Client: The target is an RNA-binding protein from Bacteroidota: MLNFIRVRRSNEQDIGEVLKDFFKAFKIDGKVNEIRIKEVWEEVMGKTMARYTSDVRLHNGQLKVFINSAPLKHELTYNKDVIIQRINEAFGEEIVNKLIIH

The starting minibinder is: SNEAPATKAEIKAARKEAKELIKETKKLFKLLMKSEKEKIKKEARKLYKSFKKEAKANLKLMKKDPSAVKKAYDEIEELVAMNQLRLMRLANQ

Co-folded model of the target and the binder:
Amino acid sequence: MLNFIRVRRSNEQDIGEVLKDFFKAFKIDGKVNEIRIKEVWEEVMGKTMARYTSDVRLHNGQLKVFINSAPLKHELTYNKDVIIQRINEAFGEEIVNKLIIH
Amino acid sequence: SNEAPATKAEIKAARKEAKELIKETKKLFKLLMKSEKEKIKKEARKLYKSFKKEAKANLKLMKKDPSAVKKAYDEIEELVAMNQLRLMRLANQ
């Protein structure tokens, strides 16, 4: 089941709070974040979007994703804010501040 | 789009996998159609109607044209991804 389907989000922080505490206790450096960001991308976006994603890179708060479909690349631009929000929720902290779609 | 014709086994496997993708996406639509917000329910129903029509057309194409199986599967996969993005935005409202 895809994690991004939450109709009411005001009280949906139980999983987010667990993940937030985990990330706080676990110091995440650049290499760990880069490995984890690929897993989180699939978790947030689903397996189908992940199959269209050739690479995911995180550097200095910038998340770059490389998409193998022009229609999906275009559609994804409308999701930038919600994607950033959900990725940061999955990490439990604000590690992404900009999404760049290639 | 003219690839070597799929075998009967390949057609069955492709249709089975496509049906699984469609089934999982239908679950997401159904969740949003239970929303307390009437605007979300209406939009989810509209998207679902179009999704089902397009998914059915491509499933039928796999059965009718063995040379179009990969193209029809790729169309279903892209349709699924497109609608999951739309449902994500709708869920965030």

Consultant: Every structure and binding outcome here is predicted by modelling, not measured.

Client: In the first trial, would the M82R, M88I and R89K variant bind the target more weakly than the starting design, or more strongly?

Consultant: Far more weakly, most likely. In the starting binder's third helix, M82 rests on target P71, L72 and E75, M88 on target F4, M45 and V82, and R89 forms a salt bridge with target E75. The variant cannot be placed reliably, so its contacts are unknown and no single substitution takes the blame.

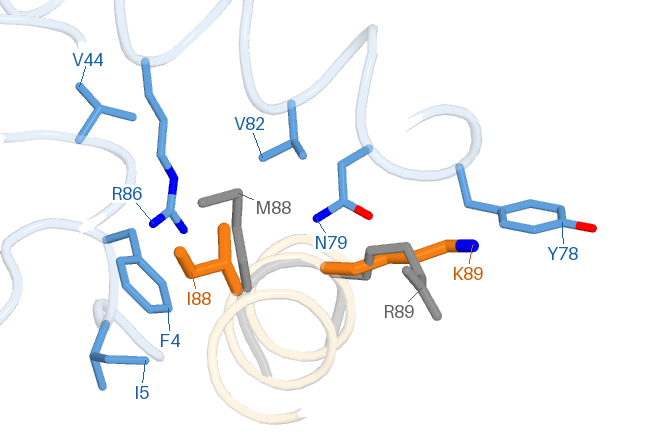
M88I and R89K overlaid on the starting pose near target F4, Y78, N79 and V82, with old side chains gray, new ones orange and target residues blue. Each close-up shows one of several predicted models, with close polar atoms joined by dashes; the text goes by what most predictions agree on, which may be fewer bonds.

Client: Is complex formation favoured or disfavoured by L31K, Q84R and R89V?

Consultant: Favoured, by prediction, and this becomes the running best. Binder V89 gives up the salt bridge to target E75 but still touches N79. Position 84 leaves target L2 and F4 to graze M45, G46 and T48, while K31, in the first helix, has no lasting contact. Binder A81 now meets target M49, and binder L85 and M88 reach target I83. This added nonpolar packing may outweigh the losses, though the credit cannot be divided.

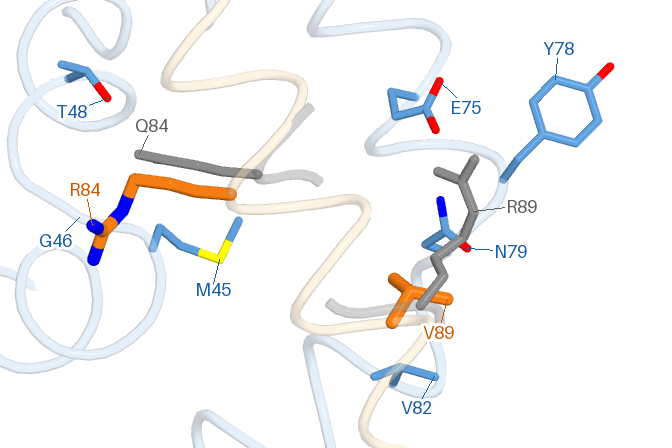
Q84R and R89V with target M45, G46, T48, E75 and N79.

Client: Do V80I, A81G and R86E disrupt the binder's association with the target?

Consultant: Yes, predicted association is severely disrupted. Binder I80 touches target T48 as valine did, but G81 lacks the methyl group that nestled among target T48, M49 and L72, and glycine tends to destabilize helices. Binder E86 replaces a salt bridge to target E75 with a like charge. Lost packing and repulsion could both contribute.

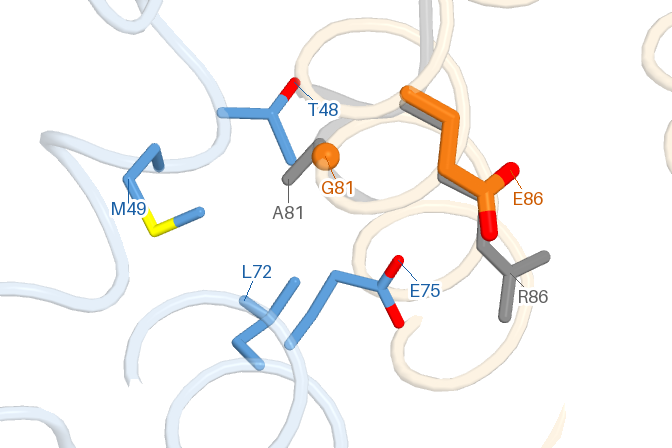
A81G and R86E with target T48, M49, L72 and E75.

Client: Can you tell me how binding shifts, if at all, with L21F, E78P and R86Q?

Consultant: It shifts sharply downward in the model. Binder E78 hydrogen-bonds to target S69 and lies against Y52, P71 and L72; proline keeps only Y52 and may distort the helix. Binder Q86 loses the salt bridge to target E75. The larger F21, in the first helix, adds contact with target R51, apparently without compensating.

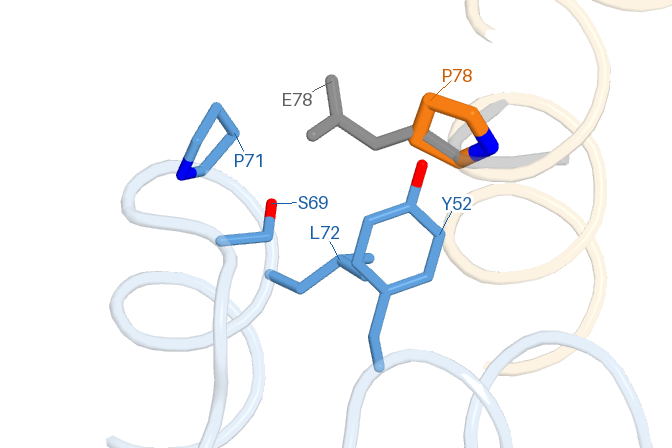
E78P with target Y52, S69, P71 and L72.

Client: Would M82R alone bind more weakly than the running best, or more strongly?

Consultant: Probably neither; the predictions are roughly equal, and it is not kept. Arginine loses methionine's contact with target P71 but retains L72 and E75. Its long hydrocarbon stem may stand in for methionine, which suggests that M82R alone does not explain the first trial.

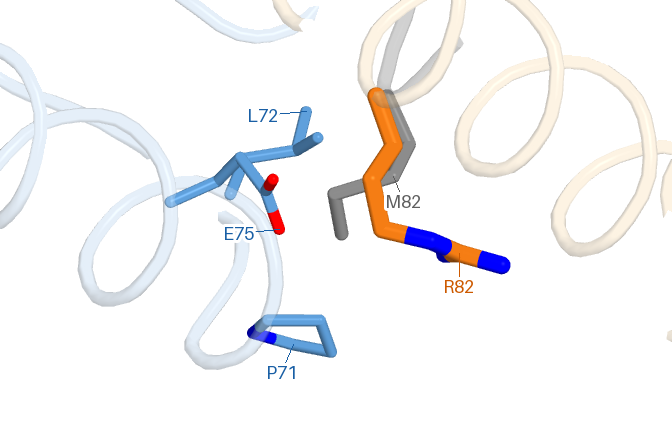
M82R with target P71, L72 and E75.

Client: Is complex formation favoured or disfavoured by E78A, A81T and R86K?

Consultant: Strongly disfavoured, the model says, with no dependable structure to inspect. Alanine cannot make binder E78's hydrogen bond to target S69, and branched threonine may crowd the spot where binder A81 meets target T48, M49 and L72. K86 at least preserves the positive charge. These explanations rest on the old contacts alone.

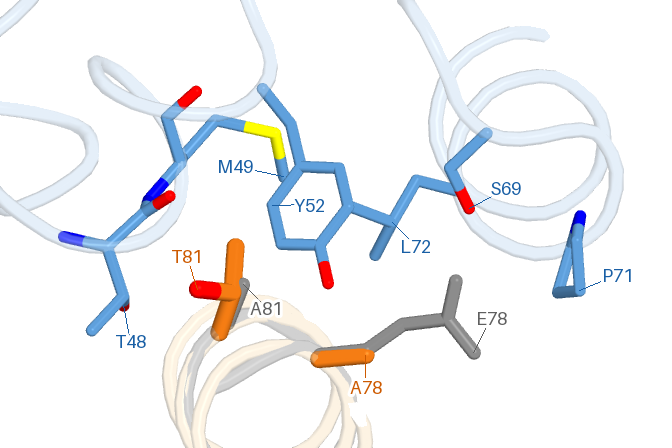
A81T and E78A overlaid on the earlier pose, with target T48, M49, S69 and L72.

Client: Does E24R disrupt association?

Consultant: No, predicted association is essentially unaffected, and the running best stands. Binder E24, in the first helix, only brushes target K47, and arginine finds no steady partner. The position seems too peripheral for a charge reversal to matter.

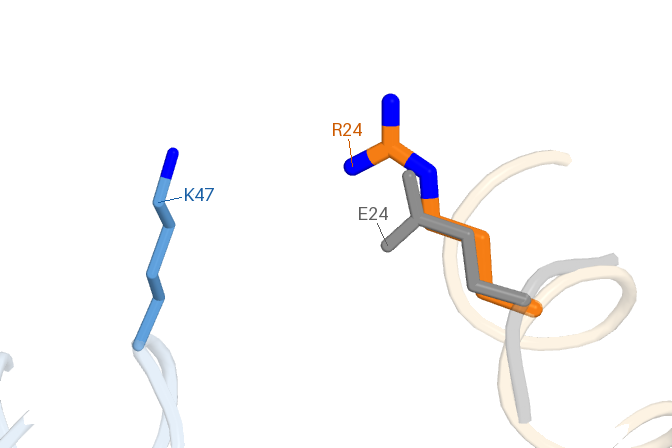
E24R with target K47.

Client: How does binding shift, if at all, with D74T?

Consultant: It is predicted to shift upward, so T74 joins the running best. Binder D74 has a backbone hydrogen bond with target Y52, whereas threonine packs against that tyrosine. Nearby, binder E77 gains packing and a hydrogen bond with Y52. Threonine's methyl group may suit an aromatic neighbour better than a carboxylate does. The E77 contacts are probably not the whole reason, since they also appear with M82R and E24R, which bring no gain.

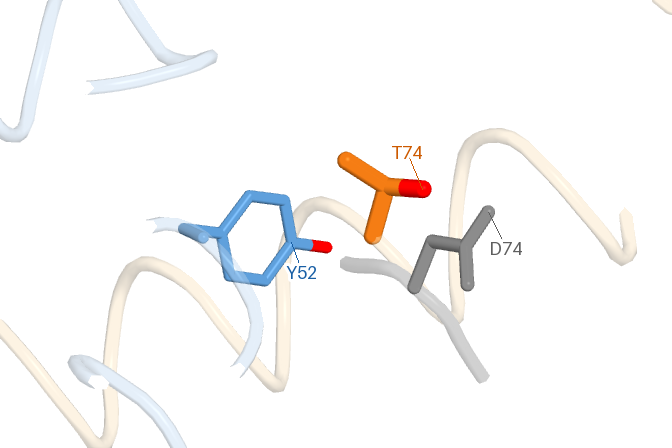
D74T with target Y52.

Client: Would L85N bind more weakly than the running best, or more strongly?

Consultant: More weakly, by prediction. Binder L85 sits among target M45, E75, L76, N79 and I83. Asparagine keeps M45 and E75, even hydrogen-bonding to the latter, but loses the rest. A polar bond seems a poor exchange for leucine's fit in this largely hydrophobic patch.

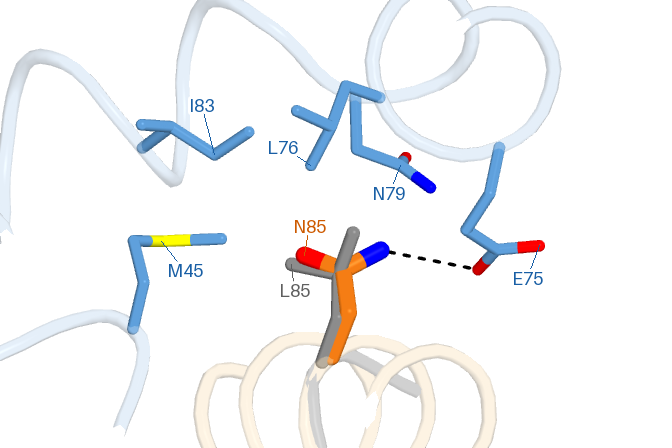
L85N with target M45, E75, L76, N79 and I83.

Client: Is complex formation favoured or disfavoured by T74E, M82R and V89K?

Consultant: Heavily disfavoured in the prediction. Binder E74 hardly reaches target Y52, R82 keeps target E75 but loses P71 and L72, and K89 only skims target N79 and V82, where valine packed. Charged side chains loosen all three sites. Since M82R alone was tolerated earlier, the other substitutions or the combination may be responsible.

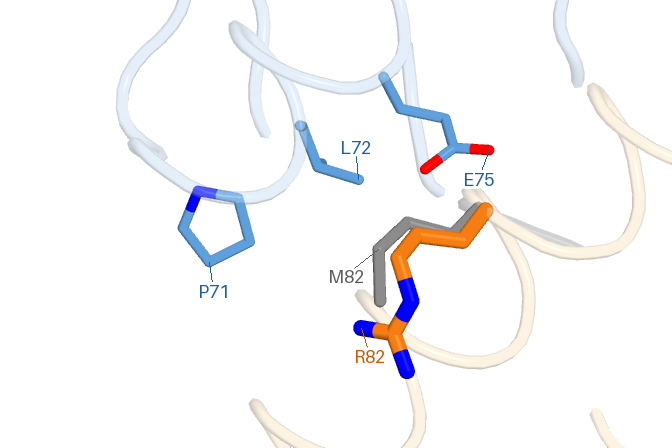
M82R with target P71, L72 and E75.

Client: Does M82D disrupt association?

Consultant: Yes, modelled association is greatly disrupted. Aspartate loses methionine's contacts with target P71 and L72 and puts a negative charge beside target E75. Binder L85 also loses target M45 and N79. Given that arginine was tolerated here, the likely trouble is a short, acidic side chain rather than charge as such.

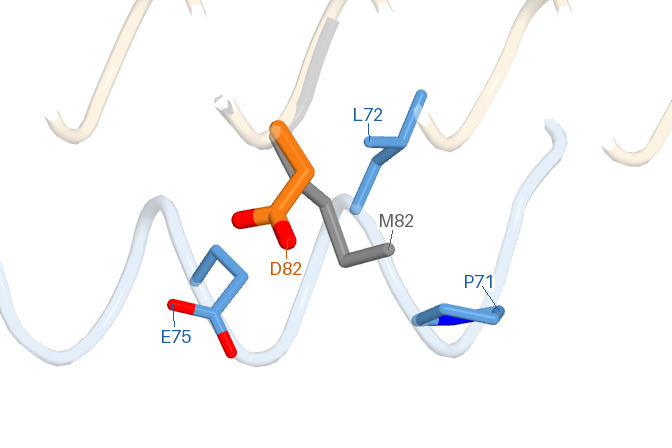
M82D with target P71, L72 and E75.

Client: Could you tell me how binding shifts with T74Y, E77W and M82K?

Consultant: It is expected to shift downward. Binder W77 lies against target K47, T48 and R51 but forfeits glutamate's salt bridge to R51 and hydrogen bond to Y52. Binder K82 retains only target E75, and binder R84 loses hydrogen bonds to the target backbone. Y74 gains hydrogen bonds with target R51 and Y52, seemingly too little to offset these losses.

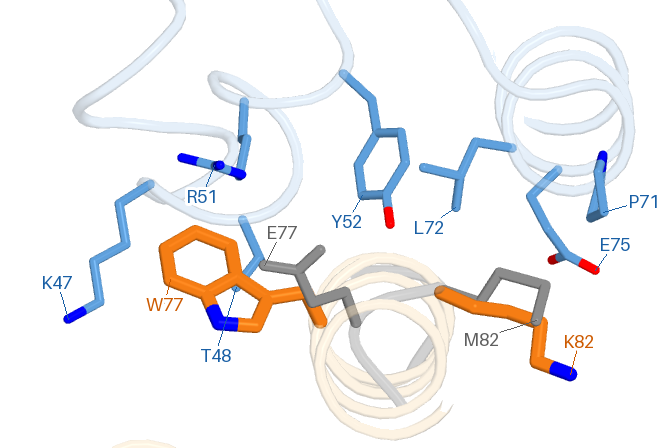
E77W and M82K with target K47, R51, Y52, L72 and E75.

Client: Would the E78I, M82R and M88W variant bind more weakly or more strongly?

Consultant: Much more weakly, the model suggests. Binder I78 still touches target P71 and L72 but cannot hydrogen-bond to S69. Binder R82 trades target P71 for a salt bridge with E75. Bulky W88 keeps target I83 and R86 but loses V44, while binder N92 lets go of target V82 and Q85. Losses toward both ends of the interface may add up.

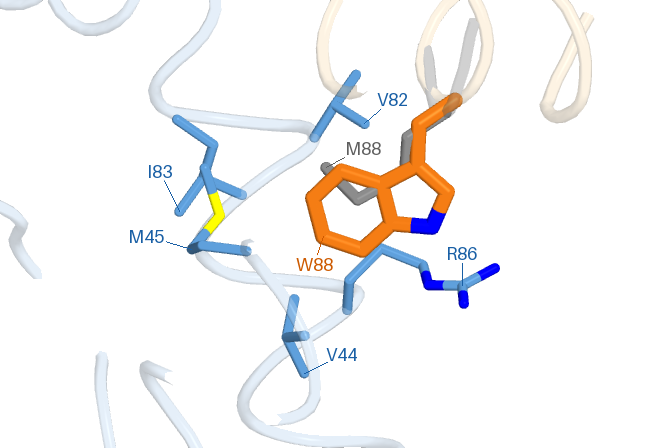
M88W with target V44, I83 and R86.

Client: Is complex formation favoured or disfavoured by T74L, A81F and R86K?

Consultant: Strongly disfavoured, by prediction, and the variant's placement is too uncertain to describe. In the running best, binder T74 meets target Y52, binder R86 pairs with target E75, and A81 fits against target T48, M49 and L72. Phenylalanine may be too large for that last site, but this trial does not isolate it.

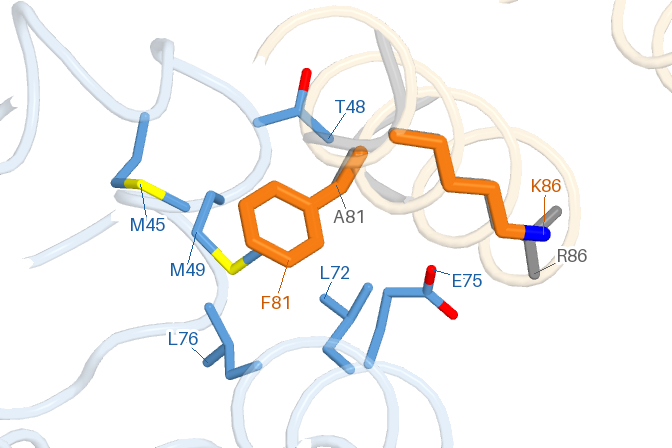
A81F and R86K overlaid on the earlier pose, with target T48, M49, L72 and E75.

Client: Do Y73F, E77R and M88H disrupt association?

Consultant: Yes, severely in the model, which settles on no clear arrangement. Binder Y73 only grazes target R51, but E77 forms a salt bridge with it, so arginine there could face repulsion. Histidine may also fit less well than the flexible binder M88 against target V44, I83 and R86.

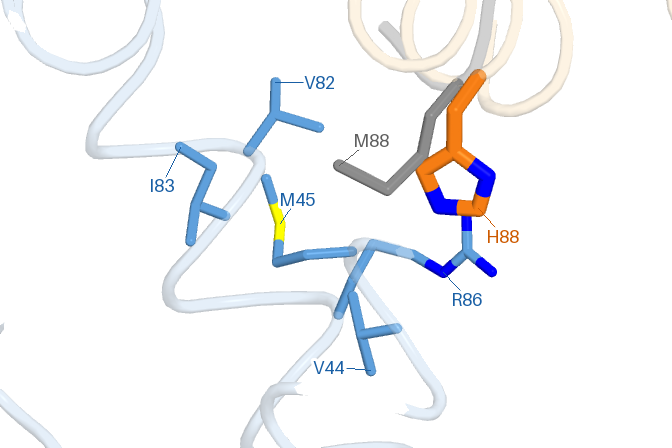
M88H overlaid on the earlier pose, with target V44, I83 and R86.

Client: How does binding shift, if at all, with Y73Q, E77L and M88H?

Consultant: Predicted binding shifts far downward, again without a trustworthy structure. Leucine at binder position 77 would not repel target R51, yet it still removes the salt bridge. Both this trial and the previous one also alter Y73 and carry M88H, so the cause remains unresolved.

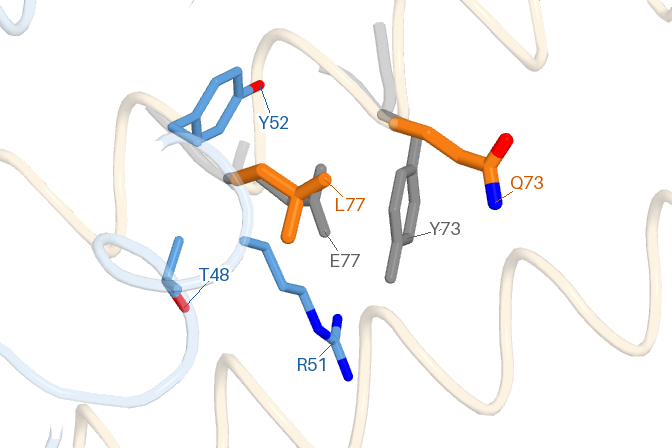
E77L and Y73Q with target T48, R51 and Y52.

Client: Would the L21F, E77D and R86N variant bind more weakly or more strongly?

Consultant: Far more weakly, according to the prediction. Binder D77 preserves the salt bridge to target R51 and the hydrogen bond to Y52, and F21 gains target K47 and R51. However, binder N86 loses the salt bridge to target E75, binder E78 loses target P71, and L85 loses target M45 and N79. The missing charge pair and looser packing are plausible causes.

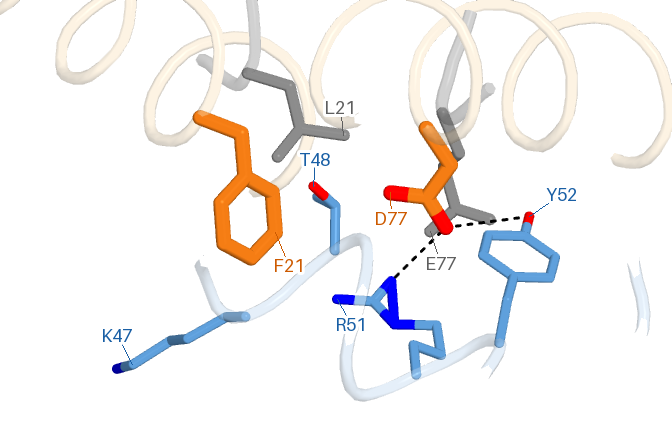
E77D and L21F with target K47, T48, R51 and Y52.

Client: Which design is best overall?

Consultant: The one carrying L31K, D74T, Q84R and R89V. It is predicted to bind far better than the start, with a confidently modelled interface: SNEAPATKAEIKAARKEAKELIKETKKLFKKLMKSEKEKIKKEARKLYKSFKKEAKANLKLMKKDPSAVKKAYTEIEELVAMNRLRLMVLANQ

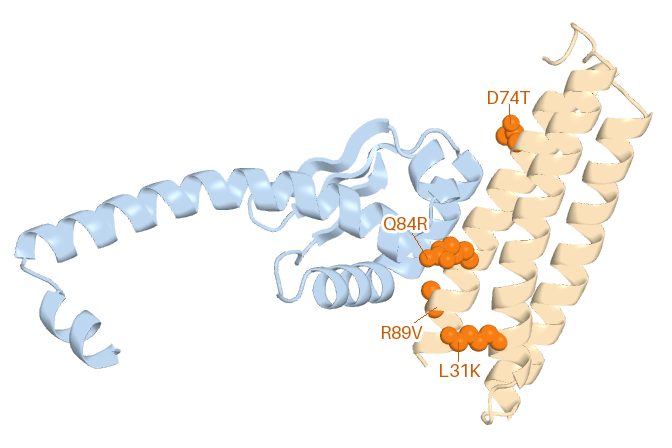
The final complex, with the target pale blue, the binder pale orange and side chains that differ from the start as orange spheres.

Client: What does this target want from a binder?

Consultant: The predictions favour one helix with a nonpolar face flanked by polar partners. That face has small A81 against target T48, M49 and L72, a long side chain at 82 over target L72, and hydrophobic L85 against target M45, L76 and I83, with M88 and V89 extending it. Around it, binder T74 packs against target Y52, E77 pairs with target R51, E78 hydrogen-bonds to target S69, R84 reaches the target backbone at E43 to M45, and binder R86 pairs with target E75.

Single substitutions give the clearest advice: prefer threonine to aspartate at 74, and avoid aspartate at 82 and asparagine at 85. Less certainly, because those changes came in groups, the predictions also favour keeping alanine at 81, glutamate at 77 and 78, arginine at 86 and methionine at 88.